# Nanobody substitutions against the penicillinase repressor

A phenylalanine on a strand of the penicillinase repressor marks this binding site, offering a hydrophobic surface among acidic side chains and loop backbone. The binder is a nanobody (VHH).

Target sequence: MNKTENITDSEIIVMKVIWKKERCTAAKIIAEVSKNSDWHFRTIKTLLRNLVKKEVVGYDIDEHDSRIYHYFPLISEEDYLRQERENFTDLYYDGNVGAVVAGFLKDTKLSKYELQDLKRILNNCLGGEKSKNE

Starting binder sequence: EVQLVESGGGLVQPGRSLTLSCAASGFTVSSAVMGWYRQAPGKQRELVAAISRTGAYYADSVKGRFTISRDNAKNSIYLQMNSLRPEDTALYYCARFLGGPDGDGKTYWGQGTQVTVSS

Predicted structure:
Amino acid sequence: MNKTENITDSEIIVMKVIWKKERCTAAKIIAEVSKNSDWHFRTIKTLLRNLVKKEVVGYDIDEHDSRIYHYFPLISEEDYLRQERENFTDLYYDGNVGAVVAGFLKDTKLSKYELQDLKRILNNCLGGEKSKNE
Amino acid sequence: EVQLVESGGGLVQPGRSLTLSCAASGFTVSSAVMGWYRQAPGKQRELVAAISRTGAYYADSVKGRFTISRDNAKNSIYLQMNSLRPEDTALYYCARFLGGPDGDGKTYWGQGTQVTVSS
């Protein structure tokens, strides 16, 4: 499986709409992106074209109107984000996941509830590791 | 000329498995963006799975049950369908997506192969 080309900061805004809708027209994408941006519709169409060119978005043509394209993702959000985490970890931290997590925790002011959730997550990992090893 | 020929459909009982095949000619599947669609009577054609050089995507309704794959030596793609349900009953189409960046794309469709899941 080839590594996914980088989705730019602007392109990710469009991509997130496609991941959420799973199959949608350009008009629907433009409407959704325009809720939170001042971008001209041509900018949004250019970003969409780039995503198609990168093969992270596919499309089919409407059965009844050949001018209508229905766009869908070619990679899941989960898979893309996992690839991005792995690339970041490998490139900047030499594959040391623990160092990445520690860095985020140093720089992030977490609420009491968030800290409790993280403790729960870590305890589950330690419990799971002990069970797996046993 | 681009041609897509589906095969492997049939009548199966719920819970059983079936493998659909799509033999391609006129292009090489290894670098193509391709997919499987299905259409039940009275319903719109819906995407089931797609495959590209970057990975595979599945509709939520089939995730974990269906697997799309390709065989470059046979110039074919496949849809492995496990744990079949009556709602999977449909005409299944192989498709290839080809297009320019400005929305002047083209979709090639096969003739379809019928899958019927019934006791």

All complexes here are computed models, and all outcomes are predictions drawn from them rather than measurements. Numbering runs sequentially along each chain, not by an antibody scheme.

At the start, the binder's framework residues Y37 and L47 meet target D60 and F72, respectively. CDR2 lies against target E55, P73 and L74, while CDR3 reaches target R49, Y59, D60, Y69 and F72. Each mutant is made from the baseline, the best design so far, and compared with it.

## R53S and G105F

The mutant with R to S at position 53 and G to F at position 105 is predicted to be a weaker binder than the baseline. In CDR2, R53 forms salt bridges with target E5 and E55, which serine cannot replace. In CDR3, the G105 backbone hydrogen-bonds to target Y69. The mutant cannot be placed reliably on the target, so its contacts are unknown.

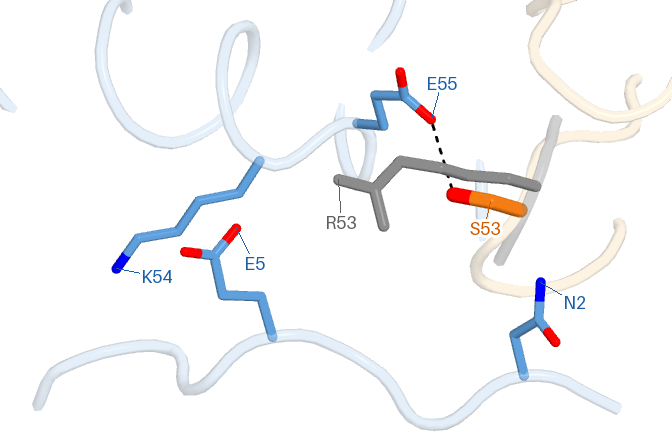
R to S at position 53 near target N2, E5 and E55, with the old side chain gray, the new one orange and target residues blue. The close-ups each come from a single predicted structure, whose polar contacts are dashed; some don't hold up in repeat predictions, and the text doesn't count them.

## S52G and T54L

The mutant with S to G at position 52 and T to L at position 54 should bind far more tightly than the baseline, the models predict. Binder position 54 trades a hydrogen bond to the target E55 backbone for packing against target K3, T4 and E55. Position 52 only grazes the target either way.

Nearby, binder G55 gains a backbone hydrogen bond with target L74, and binder A50 and Y57 settle on target F72, with Y57 leaving L74. CDR2 seems to seat better, though neither substitution can be credited alone. Both carry forward.

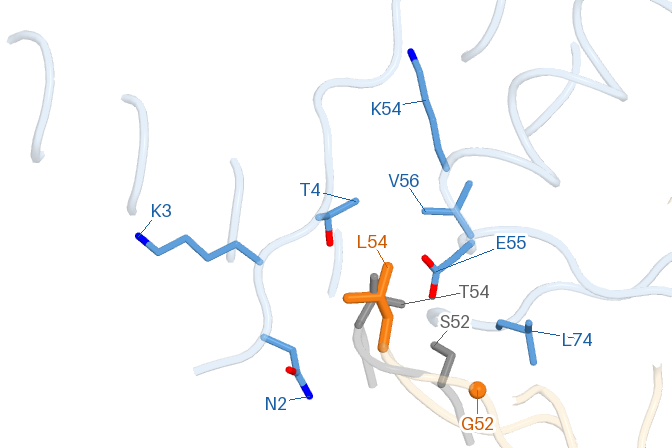
T to L at position 54 and S to G at position 52, with target K3, T4, E55 and L74.

## L54T and G105F

For L to T at position 54 with G to F at position 105, the takeaway is that predicted binding deteriorates sharply. Threonine still meets target K3 and T4 but misses E55. Binder F105 lies against target Y59, D60, I61 and Y69, without glycine's backbone hydrogen bond to Y69. Touching more of the target does not necessarily make a better design.

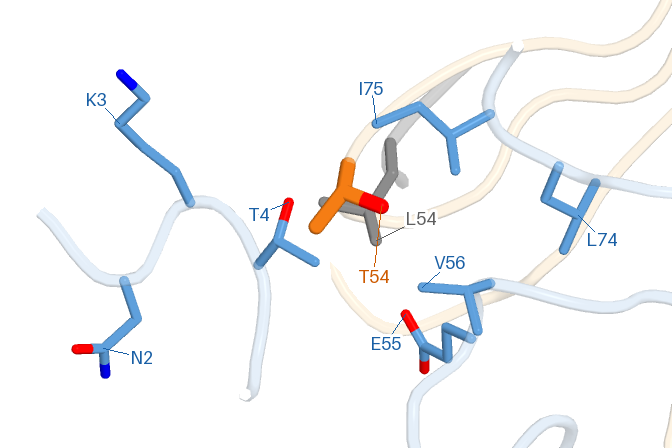
L to T at position 54, with target K3, T4 and E55.

## R53T and L98V

The expected effect of R to T at position 53 and L to V at position 98 is weaker binding. Threonine hydrogen-bonds to target E55, replacing arginine's salt bridge and packing. Binder position 98 only brushes target Y59 before and after, so the lost arginine is the likelier cause.

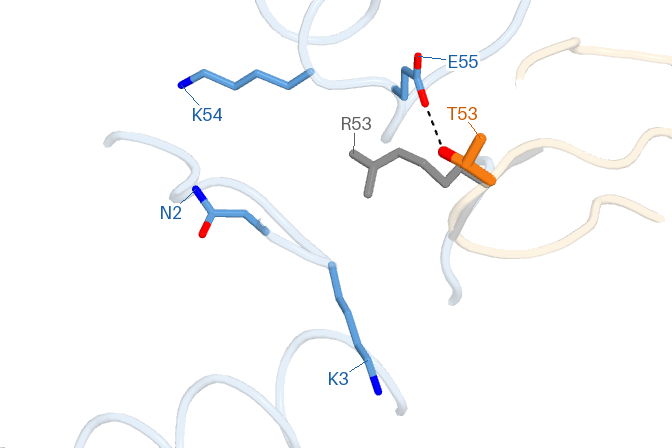
R to T at position 53, with target K54 and E55.

## V33I and L54T

With V to I at position 33 and L to T at position 54, the binder's modelled hold on the target loosens. In CDR1, either side chain at 33 rests on target L74. Binder T54 keeps only target T4, losing K3 and E55, which suggests that leucine's longer reach matters.

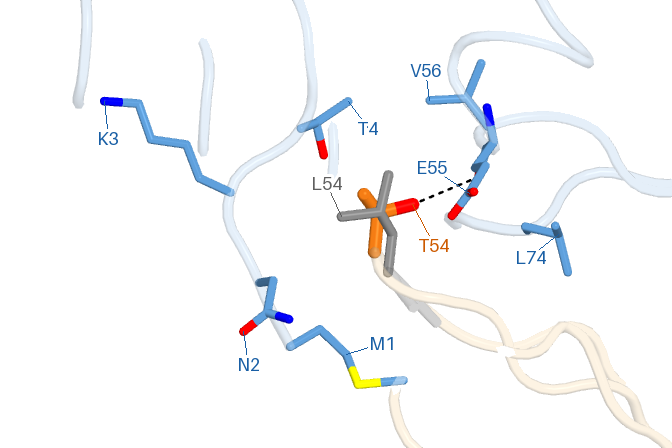
L to T at position 54, among target N2, K3, T4 and E55.

## R53I and F97K

The mutant with R to I at position 53 and F to K at position 97 is predicted to be a much weaker binder. Isoleucine touches target E55 but cannot pair with its charge. In CDR3, K97 gives up the ring's contact with target D60 to lie against target Y59 and hydrogen-bond to its backbone. Binder L54 also loses target E55, and binder G105 its bond to target Y69.

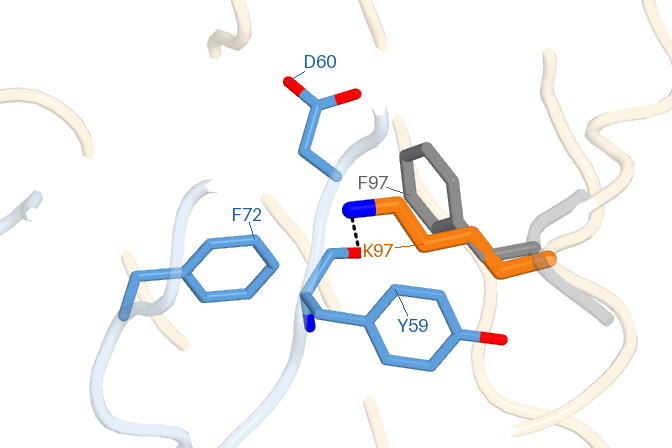
F to K at position 97, with target Y59, D60 and F72.

## R53S, G55Y and G100S

Combining R to S at position 53, G to Y at position 55 and G to S at position 100 should, by prediction, make binding far less tight. Serine removes the charge that pairs with target E55. The two glycines make backbone hydrogen bonds to target L74 and Y59, respectively, which side chains might disturb. No dependable model of this complex is available to check that.

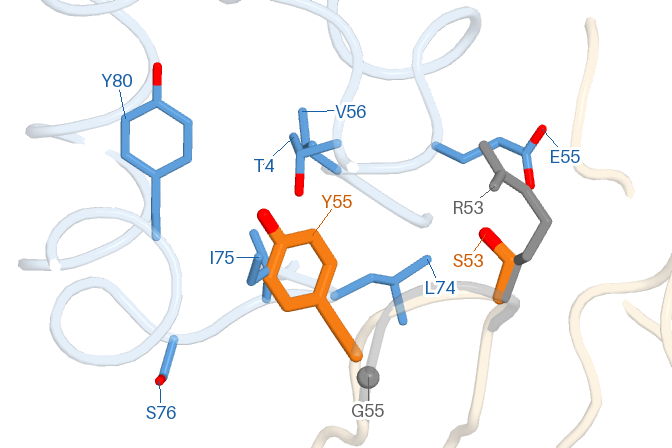
G to Y at position 55 and R to S at position 53, laid onto the baseline pose near target E55, L74 and I75.

## G52A and D102I

The takeaway for G to A at position 52 and D to I at position 102 is that computed binding deteriorates greatly. Isoleucine loses the salt bridge to target R49 and finds no stable partner. Alanine presses on target L74, while binder Y37, A50 and L54 lose their packing on target D60, F72 and E55, respectively. The added methyl may keep CDR2 from seating closely, though its effect is not isolated.

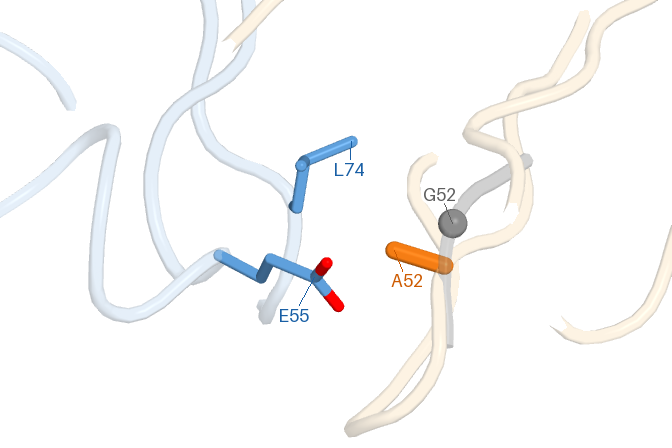
G to A at position 52, with target E55 and L74.

## L98P, P101G and D102G

The predicted effect of L to P at position 98, P to G at position 101 and D to G at position 102 is stronger binding. Binder P98 nestles against target Y59 and I61, where leucine only skims Y59. The new glycines let go of target Y69 and R49, and binder G99, G100 and G105 lose their backbone hydrogen bonds to the target.

Proline's packing and rigidity may outweigh these losses, but the contacts do not fully explain the gain. All three substitutions enter the baseline.

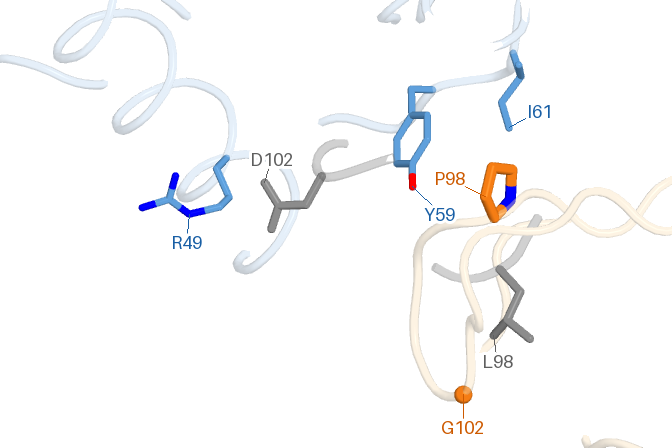
L to P at position 98 and D to G at position 102, with target R49, Y59 and I61.

## Y57F, F97E and P98K

With Y to F at position 57, F to E at position 97 and P to K at position 98, the predicted hold loosens. Binder positions 57 and 98 keep their partners. Binder E97 loses the packing against target D60 and F72 and puts a negative charge beside that aspartate, a plausible source of repulsion.

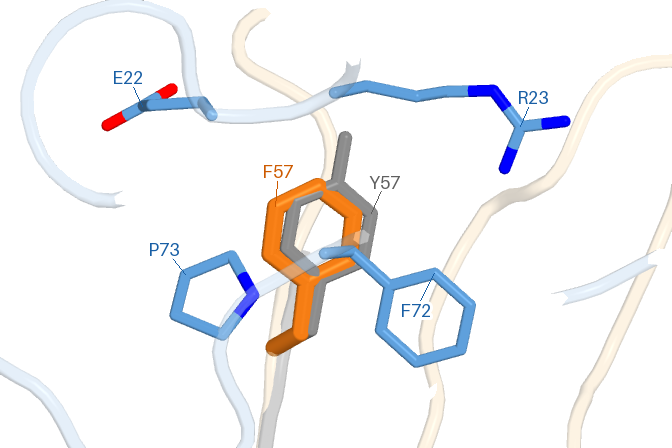
Y to F at position 57, with target E22, F72 and P73.

## R53L, G55L and P98F

The mutant with R to L at position 53, G to L at position 55 and P to F at position 98 is computed to be a far weaker binder. It replaces the residues that pair with target E55, bond to the target L74 backbone and cover target Y59 and I61. Its placement is too uncertain to show what the new side chains do.

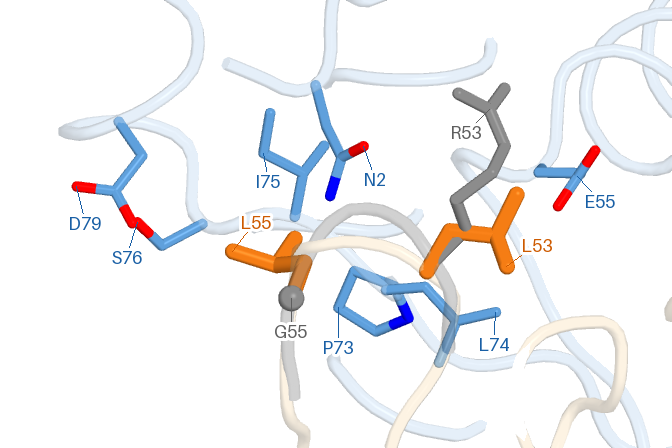
R to L at position 53 and G to L at position 55, laid onto the baseline pose near target E55, L74 and I75.

## L54A and G55E

The mutant with L to A at position 54 and G to E at position 55 is expected to bind much less tightly. Alanine loses leucine's packing on target T4 and E55. The new glutamate meets target I75 and hydrogen-bonds to target Q83, but sits near the like-charged target D79. The binder shifts, and the backbone bond from position 55 to target L74 is lost.

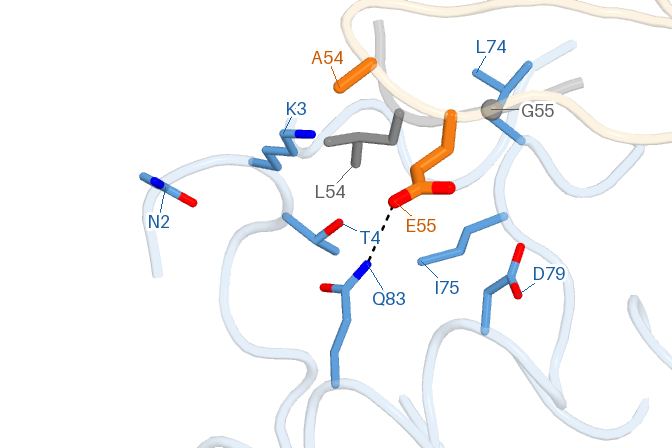
L to A at position 54 and G to E at position 55, with target K3, L74, D79 and Q83.

## S31E and G55Y

For S to E at position 31 and G to Y at position 55, the takeaway is a steep fall in predicted binding. Position 31 in CDR1 stays at the fringe of target E55. Binder Y55 hydrogen-bonds to target T4 and Q83 and lies against target L74, I75 and Q83, yet lacks glycine's backbone bond to L74. The added contacts apparently cannot replace glycine's close fit.

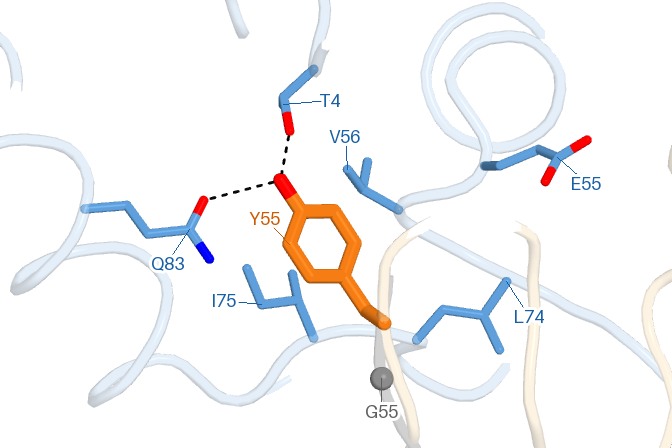
G to Y at position 55, with target T4, L74, I75 and Q83.

## F97L and G101P

The expected effect of F to L at position 97 and G to P at position 101 is that binding gets stronger. Leucine keeps target F72 and releases target D60, while the restored proline now rests on target E55. Binder Q44 gains a hydrogen bond to target H64, and binder R53 one to the target K3 backbone. A smaller side chain and a stiffer loop may both help CDR3 fit. The pair carries forward.

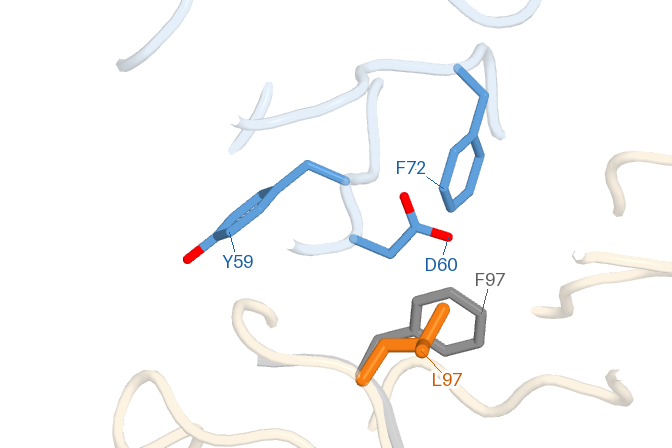
F to L at position 97, with target Y59, D60 and F72.

## L54T, G55Y and L97F

With L to T at position 54, G to Y at position 55 and L to F at position 97, the modelled hold loosens. The binder shifts, taking T54 from target N2, T4 and E55 over to target L74, S76 and D79. Binder Y55 keeps a backbone bond with target L74, and binder F97 touches target D60 and F72.

Despite gains elsewhere, binder L47 leaves target F72, and binder R53 loses its bond to target K3 and its packing on E55. The L74 bond alone seems insufficient once CDR2 is displaced.

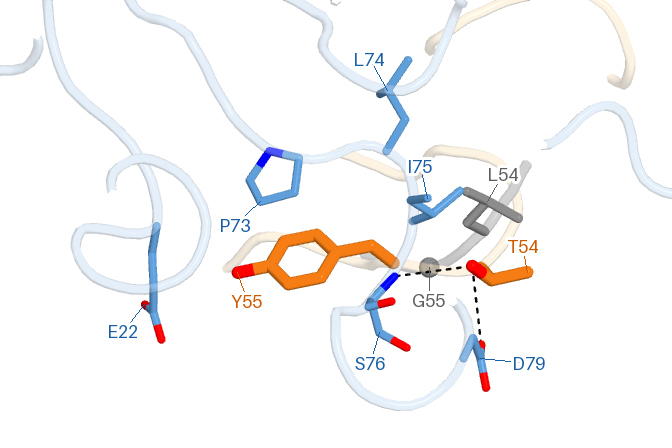
L to T at position 54 and G to Y at position 55, with the old binder laid onto the new pose near target L74, S76 and D79.

## L97Q and G99H

The mutant with L to Q at position 97 and G to H at position 99 is no different from the baseline in predicted binding, or nearly so. Glutamine makes only glancing contact with target F72. Histidine packs against target V52, G58 and Y59 and hydrogen-bonds to the Y59 backbone. A loss and a gain may cancel, and the baseline stays.

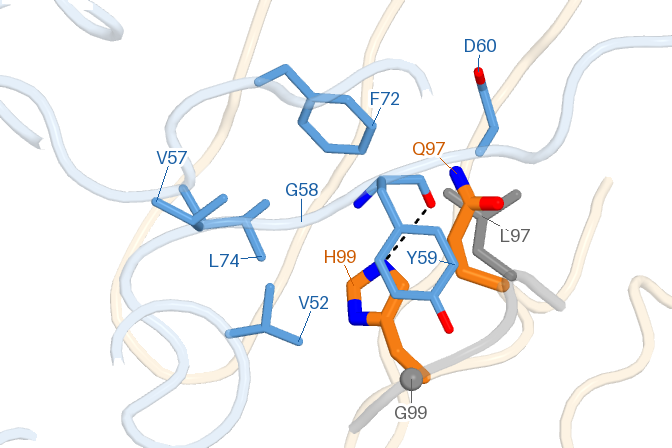
G to H at position 99 and L to Q at position 97, with target V52, G58, Y59 and F72.

## A50S, R53L and G105A

The mutant with A to S at position 50, R to L at position 53 and G to A at position 105 should bind less tightly, according to the models. Binder positions 50 and 105 keep their contacts. Leucine hardly reaches target E55, forfeiting the salt bridge and the hydrogen bonds to the backbone of target M1 and K3. Those losses are the likeliest explanation.

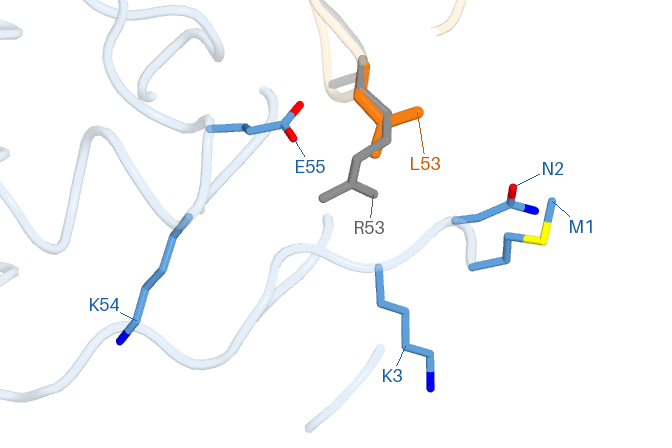
R to L at position 53, with target M1, K3 and E55.

## Y58H and L97Y

The takeaway for Y to H at position 58 and L to Y at position 97 is that predicted binding deteriorates severely. Binder position 58 remains marginal to target E22, while Y97 lies against target D60 and F72. Elsewhere, binder Q44, R53 and K63 lose their polar links to target H64, K3 and E22, respectively. The larger ring may nudge the interface, but local contacts do not explain so large a drop.

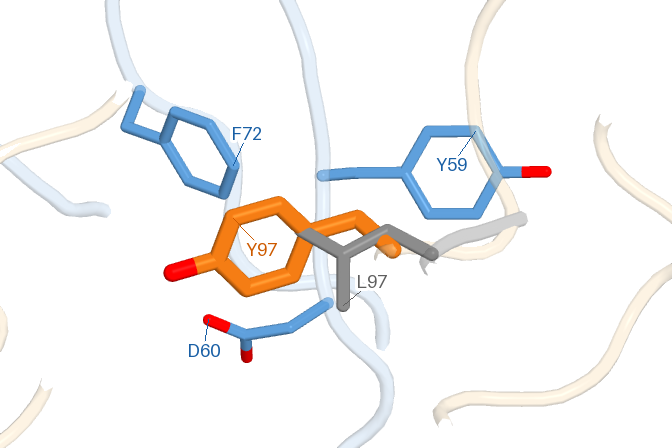
L to Y at position 97, with target Y59, D60 and F72.

## The resulting design

The best design overall is the mutant that adds F to L at position 97 and G to P at position 101. It differs from the start by G52, L54, L97, P98 and G102, and is predicted to bind far more strongly, with a confidently modelled interface.

Final binder sequence: EVQLVESGGGLVQPGRSLTLSCAASGFTVSSAVMGWYRQAPGKQRELVAAIGRLGAYYADSVKGRFTISRDNAKNSIYLQMNSLRPEDTALYYCARLPGGPGGDGKTYWGQGTQVTVSS

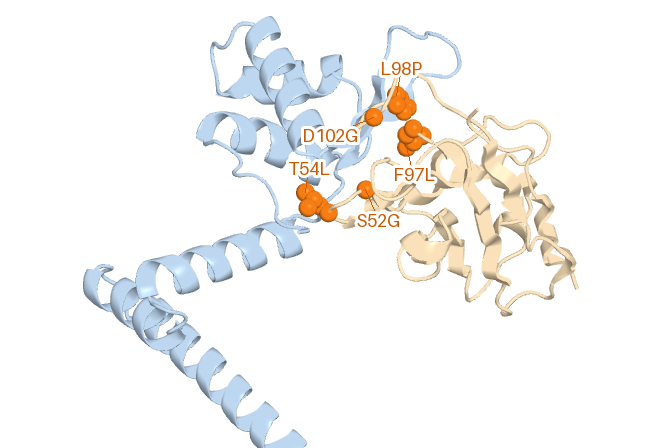
The whole final complex, with the target pale blue, the binder pale orange and side chains that differ from the start as orange spheres.

## What this target wants

Every mutant combines substitutions, so preferences at single positions are inferences. In CDR2, the predictions favor arginine at 53 to pair with target E55, leucine at 54 to pack against target N2, T4 and E55, and glycines at 52 and 55 for a close approach to target L74.

Around target F72, they favor a hydrophobic cluster of binder L47, A50, Y57 and L97. In CDR3, prolines at 98 and 101 cover target Y59, I61 and E55. Binder framework residues Y37, Q44 and K63 add polar links to target D60, H64 and E22, while the salt bridge to target R49 appears dispensable.

The predictions disfavor designs that remove the binder's charge at 53, shorten the side chain at 54 or add one at 52 or 55. At 97, mutants with a charged residue or tyrosine fare poorly, whereas glutamine is tolerated alongside histidine at 99.